User: The target is an SRPBCC family protein from Rhodovulum, possibly a single domain of it: MILSCQEDISAPIEQVFARLTDFARFERAIETRGGDVARHEGAPEGPGPGLAWTIRLHFHGAHREIEAELTDYAPPSALRLGAASSGLGAEGIVELAALAEGLTRLSVAIDLGPRTLGGRVLMQTLKLARGKLAEEMEAGLARLARRIEAEAAG
The starting minibinder, 84 residues long, is: SEEEEEDDEESEEEVLERRLRRLRRQRNQLKKLYRQYKKEWKEAKKNGDPKVKEYEEILKYLKQQIKVYDREIKEVERELRRLR

Folding the sequences together gives this model.
Amino acid sequence: MILSCQEDISAPIEQVFARLTDFARFERAIETRGGDVARHEGAPEGPGPGLAWTIRLHFHGAHREIEAELTDYAPPSALRLGAASSGLGAEGIVELAALAEGLTRLSVAIDLGPRTLGGRVLMQTLKLARGKLAEEMEAGLARLARRIEAEAAG
Amino acid sequence: SEEEEEDDEESEEEVLERRLRRLRRQRNQLKKLYRQYKKEWKEAKKNGDPKVKEYEEILKYLKQQIKVYDREIKEVERELRRLR
């Protein structure tokens, strides 16, 4: 199952990319929402392949433990993440394109697939909620885009 | 004009009715999945398949999801009664 969305952001591509890779901010946001996040030890000190997290949160009727890893890092335009949880695997792709000076297109895609029998059932139930998941992803991306623009303006 | 207004500004009742139809459809799809996995569970139990416990957990999860949809459906039905 593939979920994707995009936003046009009134900010320079390097500034957008720097904000998207400020992983400490995302880690704090998860904890503010009642989740837990732990960055794996032995990871590179800077952003790059090998950064990894264990995330615990409530999602779709259950508490989930997610193992996530940054698998590709190409500043200022792209990064990839891999994740696994509850018999599902996911690949996330983030791409930036400079449409003009100070105007950046952010594209996000998540490809979810089952890895176990339980994951197949979970996937089938997620497909029933696909519209809601897409709306939440779109709303979250839009909020992030507005925050980036506000920071760039000022 | 009146139909154009209803199309442009869907009434609260129309929004709830559309949501109710969607919720009922989704619950029925979950019930279909439950029946499919119940059949697989019965066959696994008959054949001594070690996956019997996995199927039991799947059935438990699906029953929980059906209950979630049943609750939402009842809430929407109650809200529709309040509007009428």
Where do they meet?

Model: The site centres on the target's helical residues from Leu117 to Lys132, near loop residues His60 and Gly61 and strand residues Ala62 and Arg64. The binder presents its second and third helices, mainly to target Leu117, Val121, Gln124, Thr125 and Leu128. All structures and binding outcomes here are computed predictions, not measurements.

User: Is binding preserved, improved or reduced following R19Y?

Model: Reduced, the prediction says. Binder Arg19, on helix 2, has no stable contact with the target, and with tyrosine there the complex cannot be modelled reliably. The contacts don't explain the drop, and the starting design remains the parent sequence.

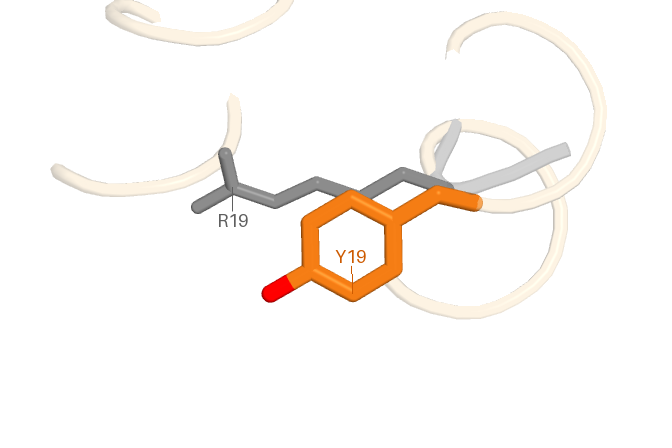
R19Y, with no target residue near enough to draw; close-ups show the old side chain in gray, the new in orange and target residues in blue. Each close-up shows one of several predicted models, with close polar atoms joined by dashes; the text follows the consensus of the predictions, so the two can differ.

User: What does K51F do to complex formation?

Model: Complex formation is predicted to be disfavoured. Binder Lys51, on helix 3, makes no lasting target contact, and the phenylalanine design has an uncertain placement. An exposed hydrophobic ring may suit this spot poorly, but that is a guess.

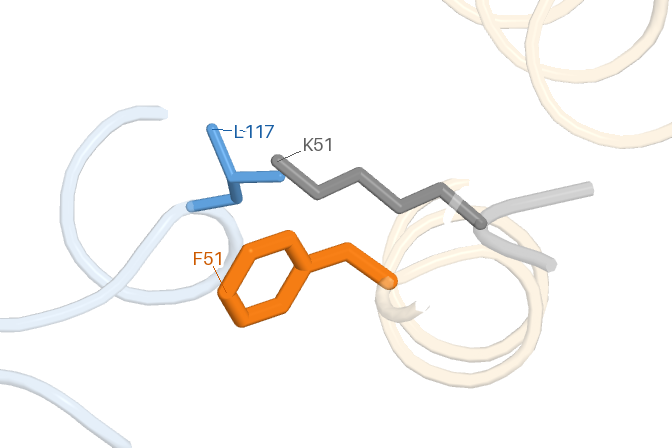
K51F with target Leu117.

User: How does L30V/Y55L/Y61S fare against the parent sequence?

Model: It is predicted to fare worse. In the parent, binder Leu30 rests on target Leu128, Tyr55 lies against Leu117, and Tyr61 both touches and hydrogen-bonds to Thr125. All three side chains shrink, and no dependable binding arrangement emerges. Lost packing is a plausible cause, though no one mutation can be blamed.

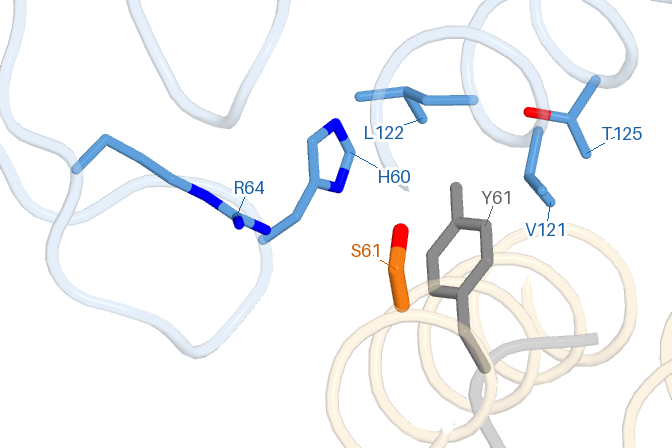
Y61S with target His60, Arg64, Val121, Leu122 and Thr125.

User: Is Y37R a gain-of-affinity mutation?

Model: No, predicted affinity falls. Binder Tyr37, on helix 2, covers target Val121 and hydrogen-bonds to Gln124. With arginine, the model cannot place the binder with confidence. A flexible, charged side chain is probably a poor cover for a nonpolar valine.

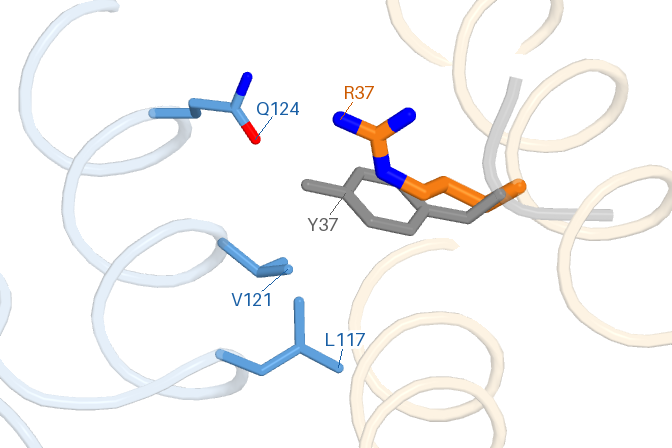
Y37R laid onto the parent's pose, with target Leu117, Val121 and Gln124.

User: Does Y37L preserve, improve or reduce binding?

Model: Predicted binding is reduced, again without a reliable complex. Leucine is hydrophobic, but it lacks tyrosine's reach, flat ring and hydroxyl. Taken with the arginine result, this suggests that tyrosine's particular shape and chemistry suit target Val121 and Gln124.

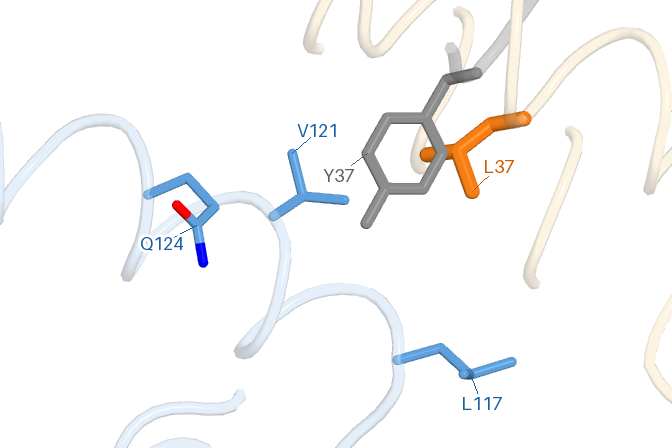
Y37L with target Leu117, Val121 and Gln124.

User: Predict the effect of K51M/I58L/Y61L on complex formation.

Model: It is predicted to be disfavoured. On the binder's helix 3, Lys51 has no regular partner, Ile58 sits against target Leu117 and Val121, and Tyr61 engages Thr125. Leucine changes the branching at 58 and removes the hydroxyl at 61. Either might matter, but the new design's placement is too uncertain to say. The parent sequence is still the starting one.

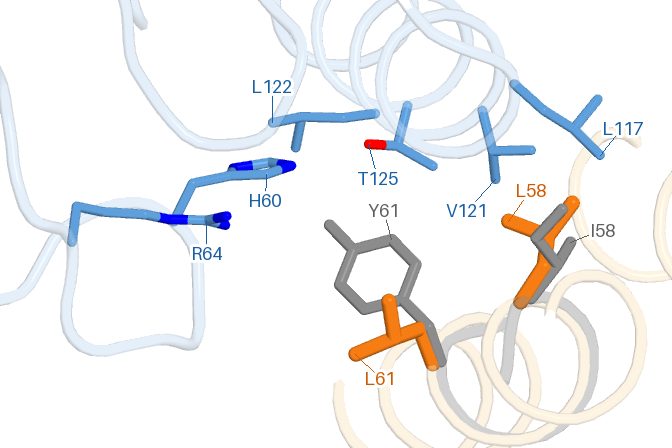
Y61L and I58L laid onto the parent's pose, with target His60, Arg64, Leu117, Val121, Leu122 and Thr125.

User: How does V68Y compare with the parent sequence?

Model: It fares better in the prediction. Binder Val68, on helix 3, has no steady partner, whereas the longer tyrosine reaches the target loop at His60 and Gly61. Glycine has no side chain, so a ring can lie close to its backbone.

Elsewhere, binder Ile58 gains contact with target Gly118, and Tyr61 adds a hydrogen bond to Arg64 and packing against Leu122. The loop contact may help seat the whole helix. V68Y is carried forward.

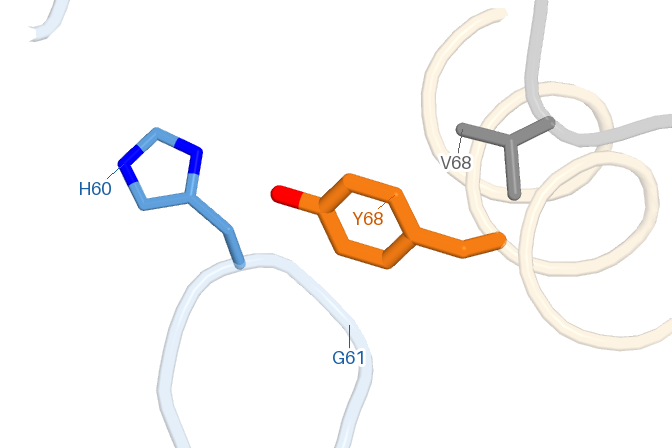
V68Y with target His60 and Gly61.

User: Does L33M bring a gain in affinity?

Model: Yes, predicted affinity improves. Binder residue 33, on helix 2, lies against target Gln124 both before and after, while binder Gln26 gains packing against Leu128. Unbranched, flexible methionine may let the helix settle more comfortably. L33M joins V68Y in the parent sequence.

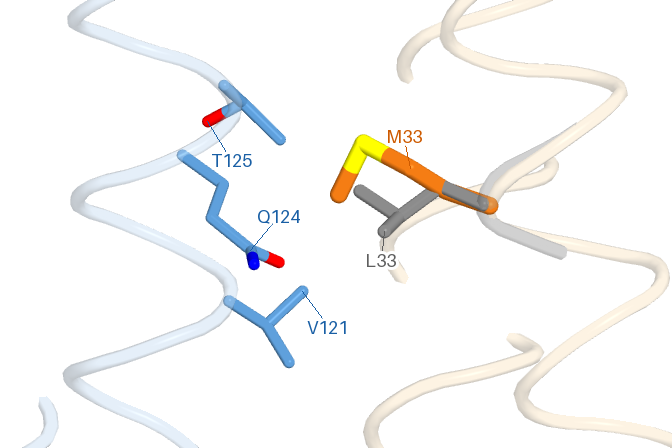
L33M with target Val121, Gln124 and Thr125.

User: Is binding preserved, improved or reduced following Q26W/Q65H/Y68L?

Model: It is predicted to be greatly reduced. In the parent, binder Gln26 touches target Leu128 and hydrogen-bonds to its backbone, Gln65 bonds to the backbone of His60, and Tyr68 lies on His60 and Gly61. The mutations replace both amides and the ring, and no trustworthy complex results. Disturbing both ends of the site at once may be the problem, but the individual effects cannot be separated.

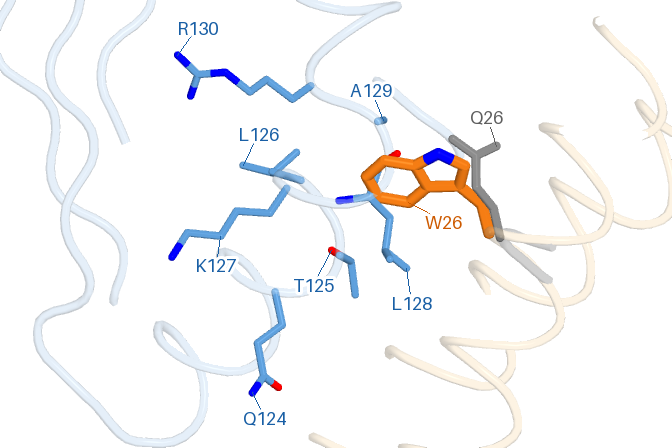
Q26W laid onto the parent's pose, with target residues Gln124 through Arg130.

User: What is the outcome of Q29Y/L30F/Y68L for complex formation?

Model: It is predicted to be strongly disfavoured. In the parent, binder Gln29 and Leu30 both meet target Leu128, with Leu30 also touching Thr125. Two aromatic rings could crowd that patch, while leucine at 68 may cover the His60 loop less well than tyrosine. The binder's position becomes uncertain, so both ideas remain inferences.

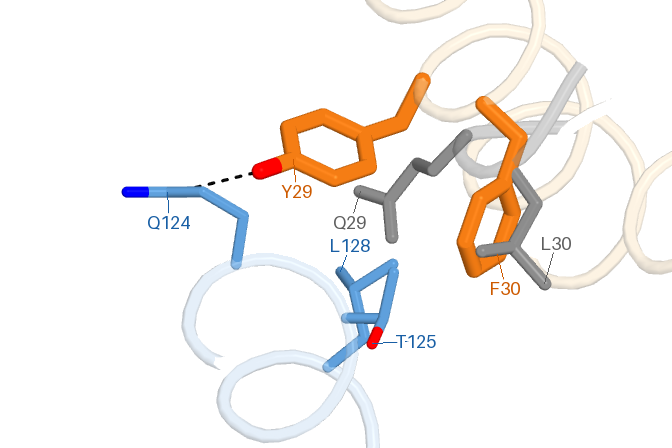
L30F and Q29Y with target Gln124, Thr125 and Leu128.

User: How does L30Y/I58V/Q65R fare?

Model: Far worse than the parent sequence, as modelled. Binder Tyr30 keeps leucine's contact with target Thr125 but loses Leu128. The shorter Val58 holds Leu117 and Val121 but loses Gly118. Arg65 gives up glutamine's bond to the His60 backbone and finds no stable replacement.

The binder shifts, and its Gln26 comes away from target Leu128. Binder Gln36 gains a hydrogen bond to Gln124, and Tyr37 reaches Leu117 and bonds to Arg120, but these apparently do not compensate.

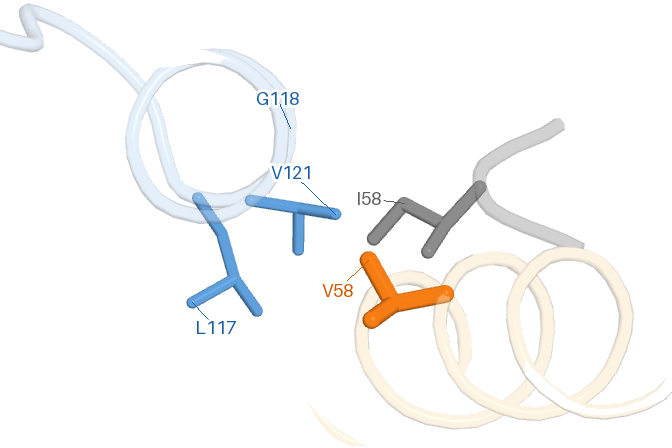
I58V with target Leu117, Gly118 and Val121.

User: Is R22D/L30V/Y69R a gain-of-affinity combination?

Model: Yes, predicted affinity improves greatly. Binder residue 22 has no consistent target contact as either arginine or aspartate. Val30 only grazes target Leu128, where leucine met both Leu128 and Thr125. On helix 3, Tyr69 merely brushed Ala129, but Arg69 hydrogen-bonds to the backbone of Thr125, a suitable job for a long donor side chain.

Binder Arg25 also gains a bond to the Leu128 backbone, Gln26 reaches Ala129, and Tyr61 meets Val121. A smaller residue 30 might allow this fit, though L30V also appeared in an earlier design that fared worse. No single mutation can take the credit, and all three enter the parent sequence.

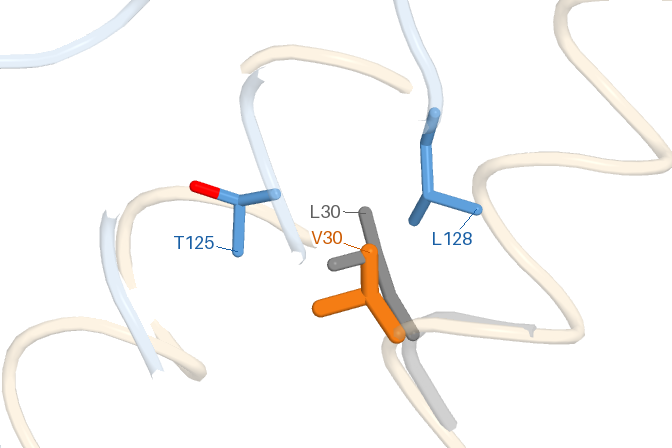
L30V with target Thr125 and Leu128.

User: Does R19K/M33Y/Y37H preserve, improve or reduce binding?

Model: It reduces predicted binding. In the parent, binder Arg19 now lies against target Lys132 despite their like charges, and lysine loses that contact. Tyr33 keeps methionine's contact with Gln124 but not with Val121. The smaller His37 keeps Val121 but drops Leu117, which tyrosine now reaches.

Binder Gln65 gains contact with target Thr125, but Arg25 loses its backbone bond, Gln26 leaves Ala129, and Tyr61 no longer packs against Arg64. Thinner coverage of the hydrophobic patch may contribute.

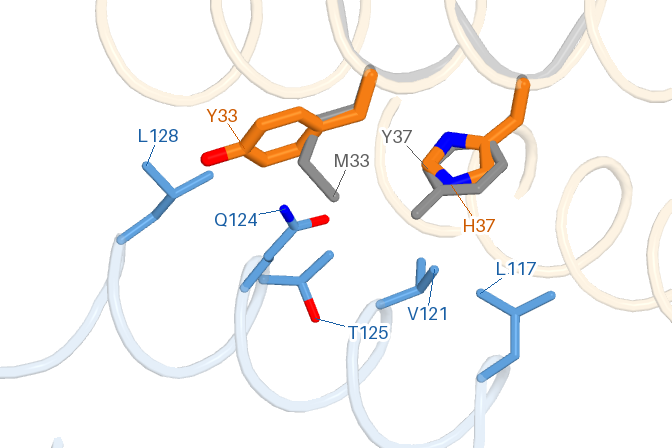
M33Y and Y37H with target Leu117, Val121, Gln124, Thr125 and Leu128.

User: How does Q65E affect complex formation?

Model: Complex formation is predicted to be strongly disfavoured. Binder Gln65 hydrogen-bonds to the target's His60 backbone, whereas glutamate only skims Thr125. The two are nearly the same shape, but glutamate is charged and lacks the amide NH2, so the likely requirement is a donor for a backbone carbonyl.

Binder Tyr61 also loses its hold on target Arg64, and Tyr55 leaves Leu117, although Met33 gains Thr125.

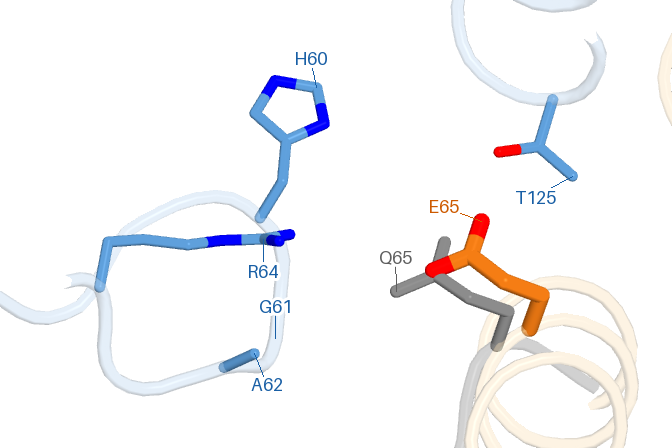
Q65E with target His60, Gly61, Ala62, Arg64 and Thr125.

User: How does E54D fare against the parent sequence?

Model: About equally, by prediction. Binder Glu54, on helix 3, touches target Leu117, and the shorter aspartate no longer does so steadily. That contact appears to contribute little. The parent keeps Glu54.

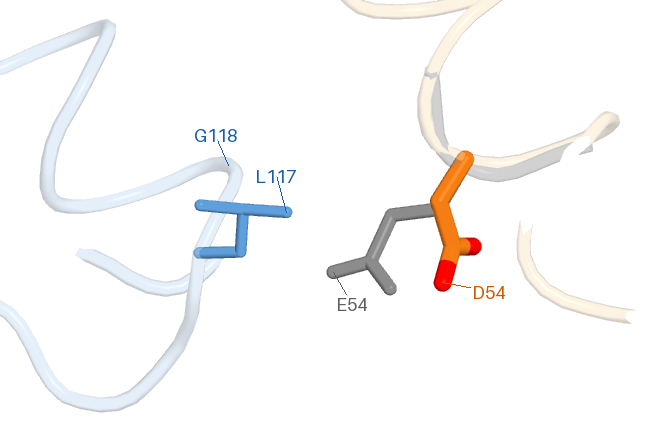
E54D with target Leu117 and Gly118.

User: Is E54Q a gain-of-affinity mutation?

Model: No, predicted affinity is essentially unchanged. Glutamine retains the contact with target Leu117 while removing the charge. Neither full length nor negative charge seems essential at binder position 54, and the parent sequence stays as it is.

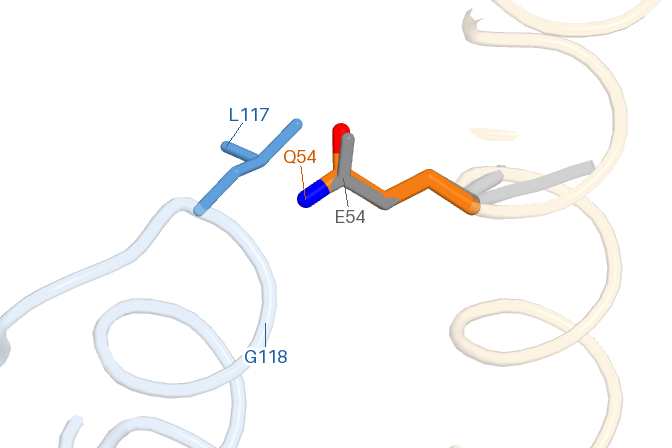
E54Q with target Leu117 and Gly118.

User: Is binding preserved, improved or reduced following Y61W?

Model: Sharply reduced, according to the prediction. Binder Tyr61 nestles among target Arg64, Val121, Leu122 and Thr125, hydrogen-bonding to Arg64 and Thr125. Tryptophan still touches Arg64 and Leu122 and bonds to Thr125, but loses the Arg64 bond and the packing against Val121 and Thr125. Binder Arg25 also loses its Leu128 bond, while Met33 gains Thr125.

Tyrosine's hydroxyl can both donate and accept hydrogen bonds, whereas tryptophan's NH only donates. That difference and the bulkier ring probably explain the loss, and Tyr61 stays.

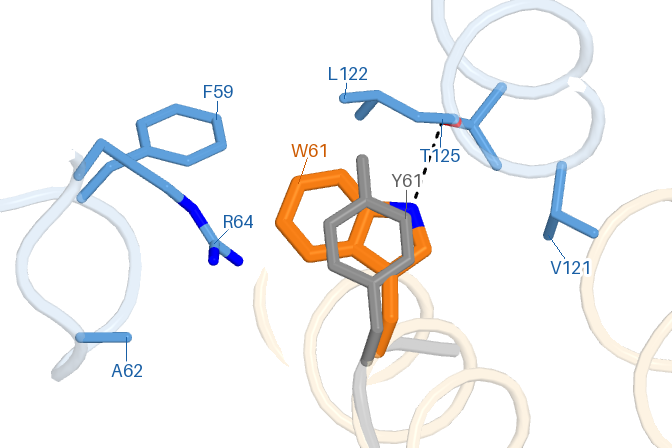
Y61W with target Phe59, Ala62, Arg64, Val121, Leu122 and Thr125.

User: Which design is best overall?

Model: The one carrying R22D/L30V/L33M/V68Y/Y69R, which has a confidently modelled interface and is predicted to bind far better than the start. Its sequence is: SEEEEEDDEESEEEVLERRLRDLRRQRNQVKKMYRQYKKEWKEAKKNGDPKVKEYEEILKYLKQQIKYRDREIKEVERELRRLR

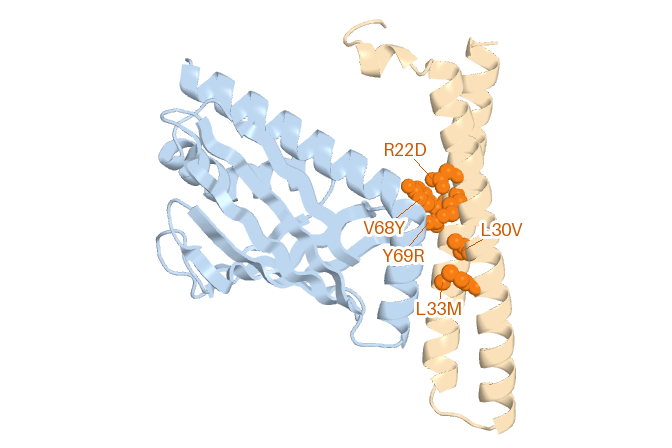
The whole final complex, with the target in pale blue, the binder in pale orange and side chains that differ from the start as orange spheres.

User: What does this target want from a binder?

Model: The predictions favour hydrophobic cover over target Leu117 and Val121, supplied by binder Met33, Tyr37, Tyr55, Ile58 and Leu62. They also favour tyrosine at 61, bridging target Arg64 and Thr125, and at 68, lying on the His60 and Gly61 loop.

Around that core, they favour polar side chains that reach the target's backbone: binder Gln65 to His60, Arg69 to Thr125, and Arg25 and Gln26 to Leu128, which Gln29 also touches. Single mutations directly support the choices at 33, 37, 61, 65 and 68, while Asp22, Val30 and Arg69 are supported only as a group. Position 54 tolerates aspartate or glutamine.

The predictions argue against glutamate at 65, tryptophan at 61, arginine or leucine at 37, and the aromatic replacements tried at 19 and 51. Large rings at 26, 29 and 30, beside target Leu128, also look best avoided, though they appear only alongside other mutations.